The target was a phage infection protein from Lactobacillaceae.

Target sequence: MEADKVKAIFSTDEDGYITGYQQEFWDGKEWQTPFDTTDAVEVAPGDIDTIVMGATKLIDGQFVLDTSKQAELEAEANKVIPTPEQQMINALGLQNAQLAAKVTTLTEKLGGES

Starting minibinder sequence: SEEAEIEFNDTVFRVVKENGVYRIFVRLAGETEFREAEILYVEWEPLYANAYYVVKFIAYVEDENGERRAVNATNPIKRRQ

Predicted structure:
């Protein structure tokens, strides 16, 4: 049968937005279903292509794009993409925090050896 | 290099991107070892101001009995900056 529908499984975040999926696919020789289909949903392949990760929900068998959520995620990403200089500063800050924690641990070990 | 883990039903995918080349390692459900998959198809697309990319892949991996298994996933991966 030509695949009007394919079985798919979805992962979602705690608010129900889709964050990933697996689906049936044609490998050039045969159909492959490389997952347990117990909780699978039958969906049109063209509808799967409309999913925007983090902003699409599956509601009553339909993919629903939350355009306000999508815009929010896009705006937030623009605020938090650091310049190369900021990335280096953030990495150095993390290294300093990790080093400080190691010094604290070593100081406690030395102080405890009595 | 960039590295992320994806899990579906006890199968774990480790996706590694290094110098523009993807490598995919799979720990099949019920197994303890990761094995490198033979990638049949992989593509990516930027998402949210290039903070992420979505990877879609189809690959094959041998299980512990030497049987060839198809695997796939479509997931966002956060870009490492």
């Amino acid at each position: 049968m030509e695949a009007d529908k394919v079985k798919a499984i979805f992962s979602t975040d705690e608010d129900g937005y889709i964050t990933g999926y697996q689906q049936e696919f044609w490998d050039g020789k045969e159909w492959q279903t490389p997952f347990d289909t117990t909780d699978a949903v039958e969906v049109a392949p063209g509808d799967i292509d409309t999913i925007v990760m983090g902003a699409t929900k599956l509601i009553d068998g339909q993919f629903v794009l939350d355009t306000s959520k999508q815009a929010e995620l896009e705006a937030e990403a623009n605020k938090v993409i650091p310049t190369p200089e900021q990335q280096m500063i953030n990495a150095l800050g993390l290294q300093n925090a990790q080093l400080a924690a190691k010094v604290t641990t070593l100081t406690e070990k030395l102080g405890g050896e009595s | 290099s960039e590295e992320a883990e994806i899990e579906f039903n006890d199968t774990v995918f480790r996706v590694v991107k290094e110098n523009g080349v993807y490598r995919i390692f799979v720990r099949l459900a019920g197994e303890t070892e990761f094995r490198e998959a033979e990638i049949l198809y992989v593509e990516w697309e930027p998402l949210y101001a290039n903070a992420y990319y979505v990877v879609k892949f189809i690959a094959y991996v041998e299980d512990e009995n030497g049987e060839r298994r198809a695997v796939n996933a479509t997931n966002p991966i956060k870009r490492r900056q």

All structures and outcomes described here were computed, and none was measured by experiment.

The first variant changed binder Tyr48 to Phe. This loop tyrosine lay against the target's helical Leu73 and Glu74 and hydrogen-bonded to the backbone of its Met53. The variant was predicted to underperform the start, which remained the working design. Phe kept both helix contacts and added target Val52, but the hydrogen bond was gone, suggesting that the hydroxyl had been useful.

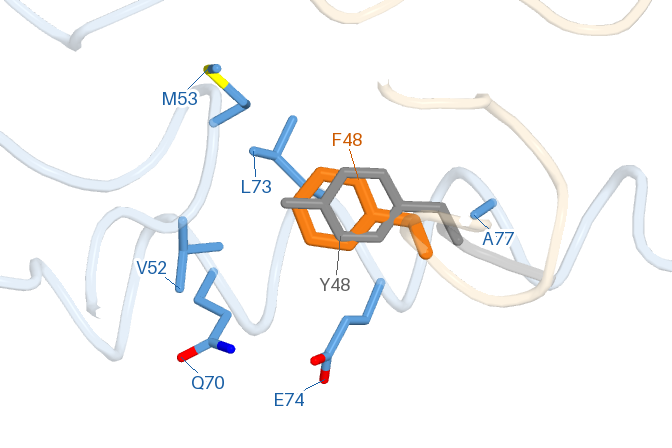
Binder Tyr48 (gray) to Phe (orange), with target residues in blue, including Val52, Met53, Leu73 and Glu74. These views use one predicted model apiece and draw its polar contacts as dashes; a bond that most other predictions lack is treated as absent in the text.

Next came Ile58 to Tyr in the binder's fifth strand, where the isoleucine rested on target Phe25. Predicted affinity improved, and this became the working design. Tyr58 met the same phenylalanine, while binder Tyr48 reached target Val52 and binder Lys56 gained a hydrogen bond to target Gln23. An aromatic ring probably suited Phe25 better than a branched aliphatic chain did.

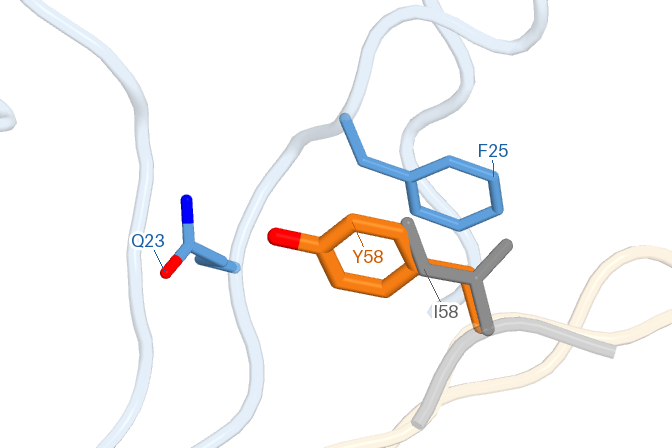
Binder Ile58 to Tyr, beside target Gln23 and Phe25.

Thr74 to Trp altered a residue in the binder's sixth strand that paired backbone to backbone with target Tyr21 and nestled against that residue and Met53. Carrying this change, the binder was expected to be far weaker than the working design. Trp kept those contacts, but binder Tyr48, Val54 and Lys56 let go of target Val52, Met53 and Gln23, respectively. The indole was probably too large to fit without disturbing its neighbours.

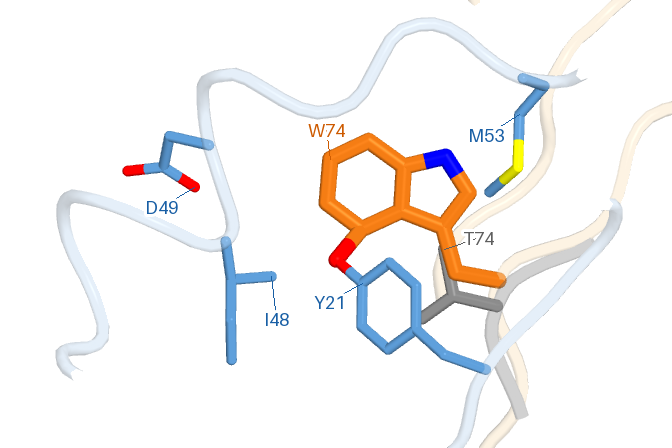
Binder Thr74 to Trp, among target Tyr21, Ile48, Asp49 and Met53.

One residue along, Asn75 to Leu replaced a side chain that hydrogen-bonded to the backbone of target Thr19. The prediction was that this strengthened binding, and it was carried forward. Leu only grazed target Thr19 and Met53. Elsewhere, binder Ile6 and Lys56 picked up target Gly20 and Tyr21, and binder Ala70 lost target Phe25. Leucine's own contacts did not explain the gain, which may have come from a small resettling of the strands.

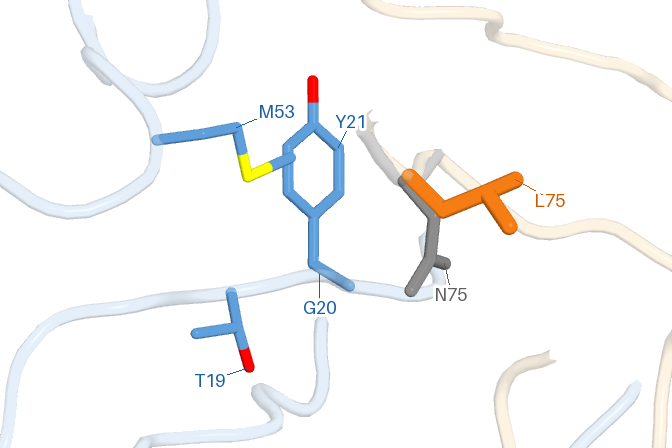
Binder Asn75 to Leu, near target Thr19, Gly20, Tyr21 and Met53.

Tyr48 to Arg returned to the binder loop, where the tyrosine now touched target Val52, Leu73 and Glu74 and still bonded to the Met53 backbone. In the model, this made the binder less sticky than the working design. Arg preserved the hydrogen bond and the helix contacts but lost Val52, and binder Ala51 came away from target Ala77. Taken with the Phe result, this suggested that the site needed the ring and the hydrogen bond together.

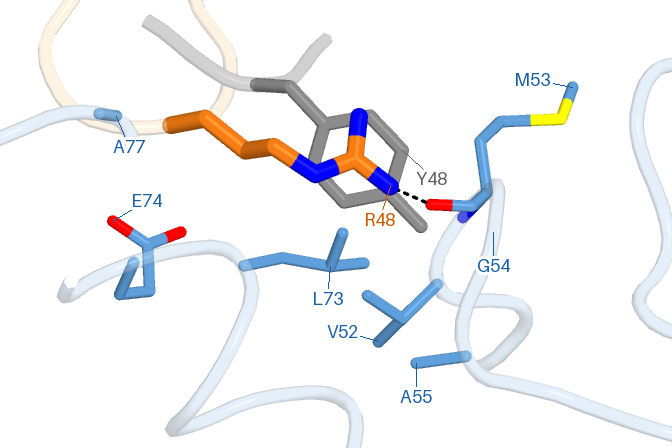
Binder Tyr48 to Arg, with target Val52, Met53, Leu73, Glu74 and Ala77.

Tyr22 to Phe fell in the binder's third strand, at a residue with no lasting contact with the target. The variant was predicted to match the working design and was not kept. Phe made no steady contact either, so the target presumably had no use for that hydroxyl.

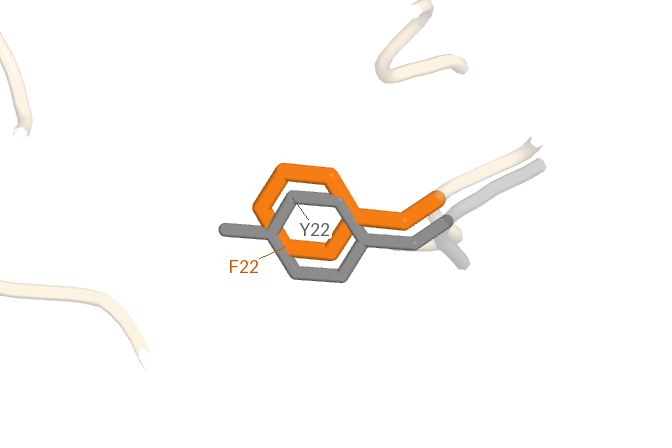
Binder Tyr22 to Phe, with no target residue near enough to draw.

Thr74 to Ser removed a methyl group from the binder residue lying against target Tyr21 and Met53. Computed affinity was about level with the working design, and Thr stayed. Ser retained the backbone pairing and packing with Tyr21 but gave up Met53, and binder Lys56 slipped off Tyr21. The methyl group apparently added little.

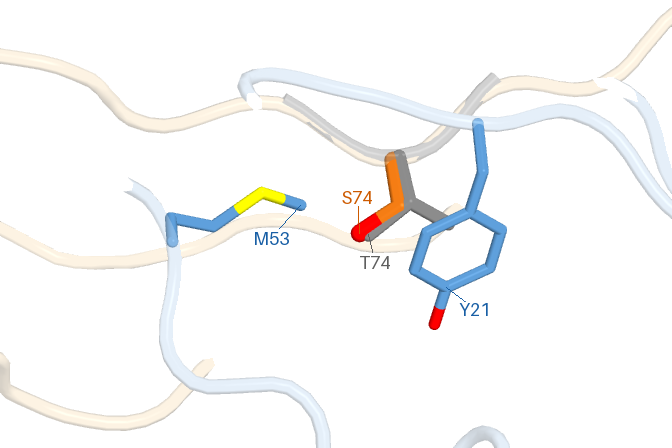
Binder Thr74 to Ser, beside target Tyr21 and Met53.

Thr74 to Tyr put a phenol ring at the same site by target Tyr21 and Met53. With it, the binder was predicted to be much weaker than the working design. The backbone pairing survived, but the side chain now touched target Tyr21 and Gln23. Binder Lys56 lost both of those partners, and binder Tyr60 lost its packing against target Asp27. As with Trp, bulk here seemed to displace neighbouring interactions.

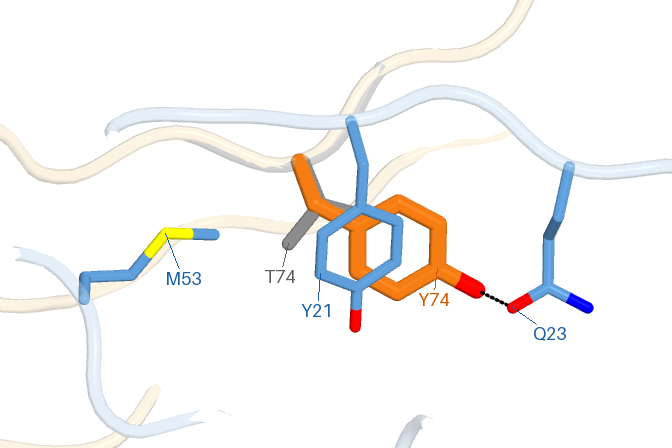
Binder Thr74 to Tyr, with target Tyr21, Gln23 and Met53.

In the binder's first strand, Phe8 to Met replaced a ring spread across the target's strand residues Ile9, Ser11, Gly20, Tyr21 and Gln22. The calculation suggested that binding was essentially unchanged, so Phe remained. Met covered the same patch plus target Phe10, while binder Phe13, Tyr48 and Ala70 gained target Gln22, Gln70 and Phe25, respectively. A flexible hydrophobic chain appeared to serve as well as the ring, and the extra contacts brought no evident benefit.

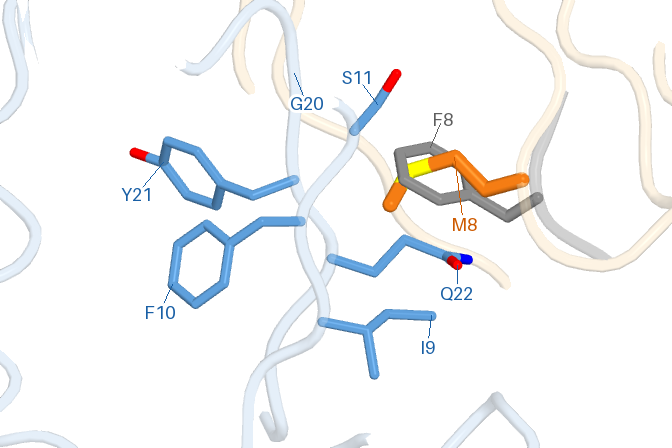
Binder Phe8 to Met, over target Ile9, Phe10, Ser11, Gly20, Tyr21 and Gln22.

Pro76 to Met changed a residue of the binder's sixth strand that leaned on target Met53. This left the modelled binder holding less tightly than the working design. Met kept that contact, added target Thr19 and Gly54, and formed a backbone hydrogen bond with Thr19, while binder Leu47 reached Met53. However, binder Ile6, Tyr48 and Lys56 lost target Gly20, Val52 and Tyr21. Proline's rigidity may have held the strand in a shape that suited the wider interface.

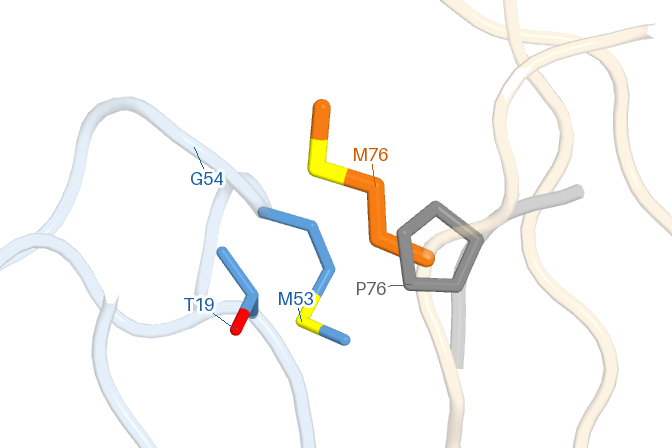
Binder Pro76 to Met, near target Thr19, Met53 and Gly54.

The next variant combined Ala51 to Met, Tyr58 to Phe, Thr74 to Leu and Pro76 to Gln. On the target, the first of these positions had touched Ala77, the second Phe25, the third Tyr21 and Met53, and the fourth Met53. The set was predicted to fall far short of the working design. Each new residue kept those partners, and binder Asn72 added packing against target Gln23, but binder Ile6, Tyr48 and Lys56 lost the same contacts as in the preceding variant. Enlarging residue 74 and removing the proline were plausible causes, though neither was isolated here.

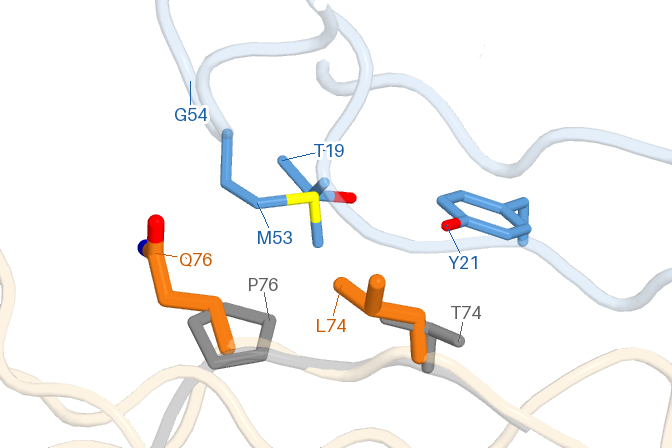
Binder Thr74 to Leu and Pro76 to Gln, with target Thr19, Tyr21, Met53 and Gly54.

Another combination brought Asn9 to Gln, Tyr22 to Phe, Trp44 to Glu and Ala51 to Leu. The binder's loop residue Asn9 only brushed target Ile9 and Asp36, its Tyr22 and Trp44 had no steady partners, and its fifth-strand Ala51 met target Ala77. Predicted affinity rose, and all four changes entered the working design. Gln9 settled against target Ile9 and Asp36 and hydrogen-bonded to the latter's backbone. Leu51 spanned target Ala77, Val80 and Ile81, and binder Ala70 regained target Phe25. Longer reach toward a backbone partner and a hydrophobic patch could explain the gain, but no single change could be credited.

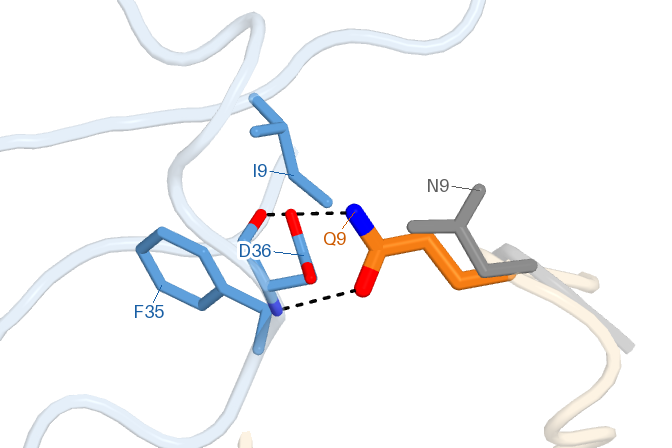
Binder Asn9 to Gln, beside target Ile9, Phe35 and Asp36.

Phe8 to Tyr, Leu40 to Ile, Leu47 to Lys and Ala70 to Val were then tried together. Binder Phe8 covered the target strands around Ile9 and Tyr21, Leu40 touched target Asp27, Leu47 skimmed target Val52 and Met53, and Ala70 met target Phe25 and Gln32. Carrying these changes, the binder was expected to be far weaker than the working design. Tyr8 added hydrogen bonds to the target backbone at Gly20 and Tyr21, but Ile40 and Lys47 held no steady contact, and Val70 traded target Gln32 for Pro34. Among other shifts, binder Ala49 lost its backbone hydrogen bond to target Glu74, and binder Lys56 its salt bridge to target Asp49. These scattered losses probably outweighed the new bonds, although the change responsible remained unclear.

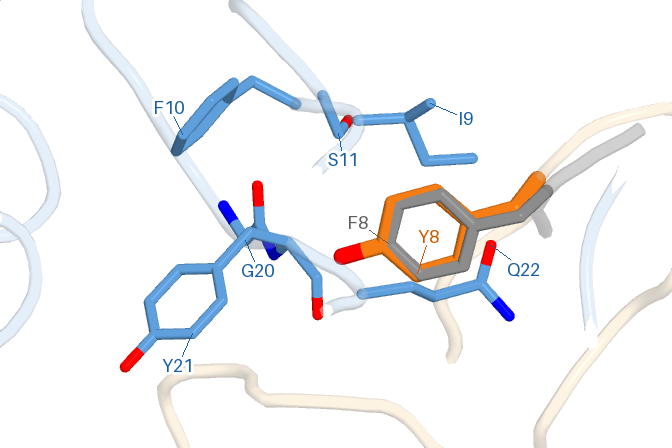
Binder Phe8 to Tyr, over target Ile9, Ser11, Gly20, Tyr21 and Gln22.

Lys56 to Gln removed a charge from the binder's fifth strand, where the lysine lay along target Tyr21, hydrogen-bonded to Gln23 and paired with Asp49. The prediction was that binding stayed about the same, and Lys was retained. Gln had no salt bridge and only faint contact with Tyr21 and Gln23. The lysine's polar interactions may have done little more than repay the cost of shedding water.

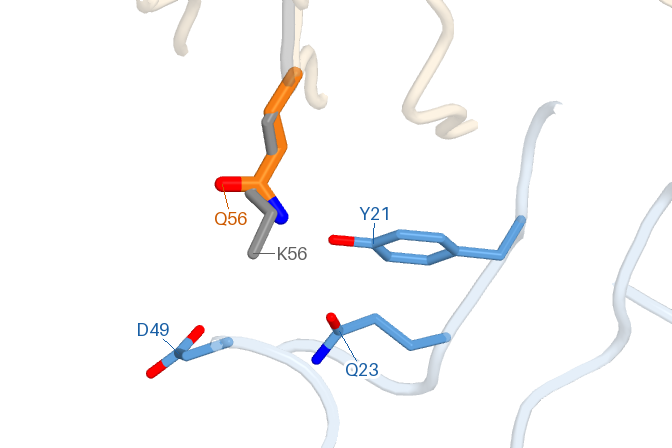
Binder Lys56 to Gln, near target Tyr21, Gln23 and Asp49.

Phe8 to Ser took away the binder ring covering target Ile9, Ser11 and Gly20 through Gln22. The modelled binder was about as sticky as the working design, which stayed as it was. Ser exchanged that packing for a hydrogen bond to Gln22. Binder Ile6 and Phe13 reached target Ser11 and Gln22, while binder Lys56 lost target Tyr21. The neighbouring hydrophobic residues may have compensated for the missing ring.

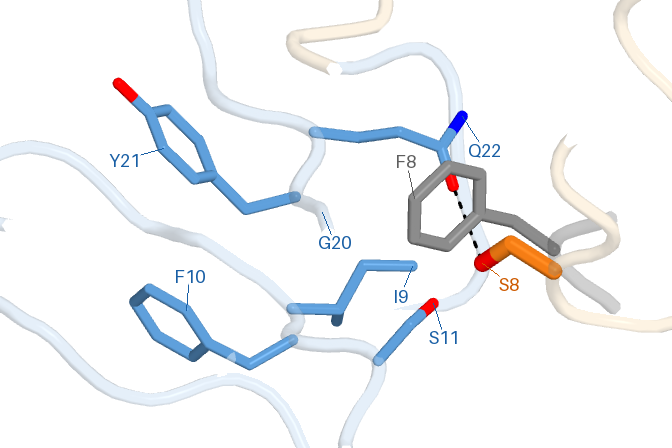
Binder Phe8 to Ser, with target Ile9, Ser11, Gly20, Tyr21 and Gln22.

Tyr58 to Phe, now on its own, removed the hydroxyl from the binder ring resting on target Phe25. It was predicted to perform on a par with the working design and was not adopted. Phe kept that contact, although binder Leu51 lost target Ile81. The ring therefore seemed to be what mattered at position 58.

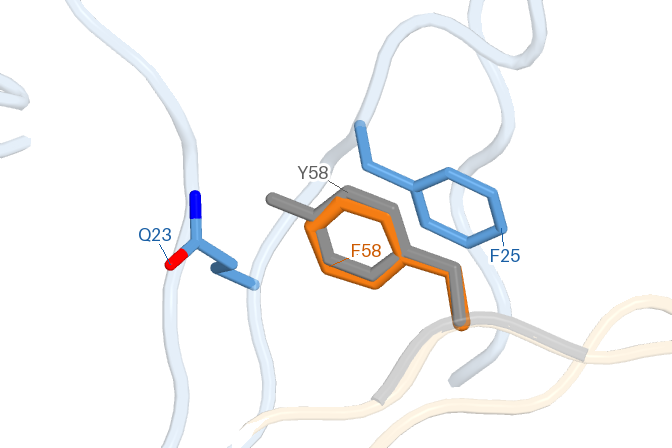
Binder Tyr58 to Phe, beside target Gln23 and Phe25.

The best design overall carried Asn9 to Gln, Tyr22 to Phe, Trp44 to Glu, Ala51 to Leu, Ile58 to Tyr and Asn75 to Leu. It was predicted to bind far better than the start, with a confidently modelled interface.

Final sequence: SEEAEIEFQDTVFRVVKENGVFRIFVRLAGETEFREAEILYVEEEPLYANLYYVVKFYAYVEDENGERRAVNATLPIKRRQ

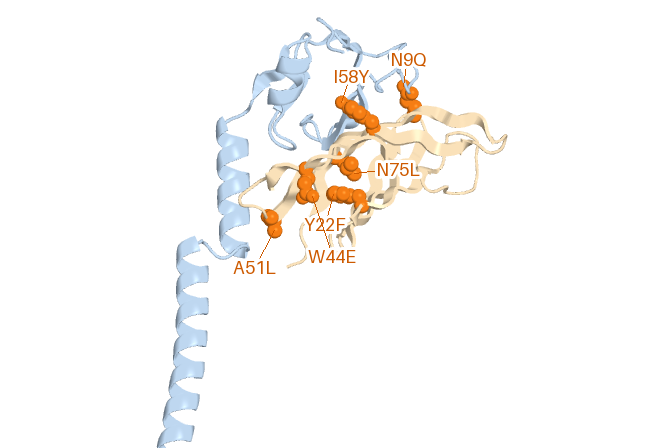
The final complex, with the target pale blue, the binder pale orange and side chains that differ from the start as orange spheres.

Taken together, the predictions favored a binder whose sixth strand hydrogen-bonded along target Tyr21 through Gln23, using Asn72 and a small residue, Thr or Ser, at 74. Leu was preferred to Asn at binder position 75, and Pro to Met at 76. They also favored an aromatic ring at 58 against target Phe25, and Tyr at 48, where it could both lie against the target helix and bond to the Met53 backbone. Gln9 by target Asp36 and Leu51 on target Ala77, Val80 and Ile81 were supported only as part of a group. Binder positions 8 and 56 were more forgiving than their contacts implied, with the former accepting Met or Ser and the latter Gln. The changes to avoid, by these predictions, were bulky residues at 74, Phe or Arg at 48, and those that added local contacts while loosening the rest of the interface.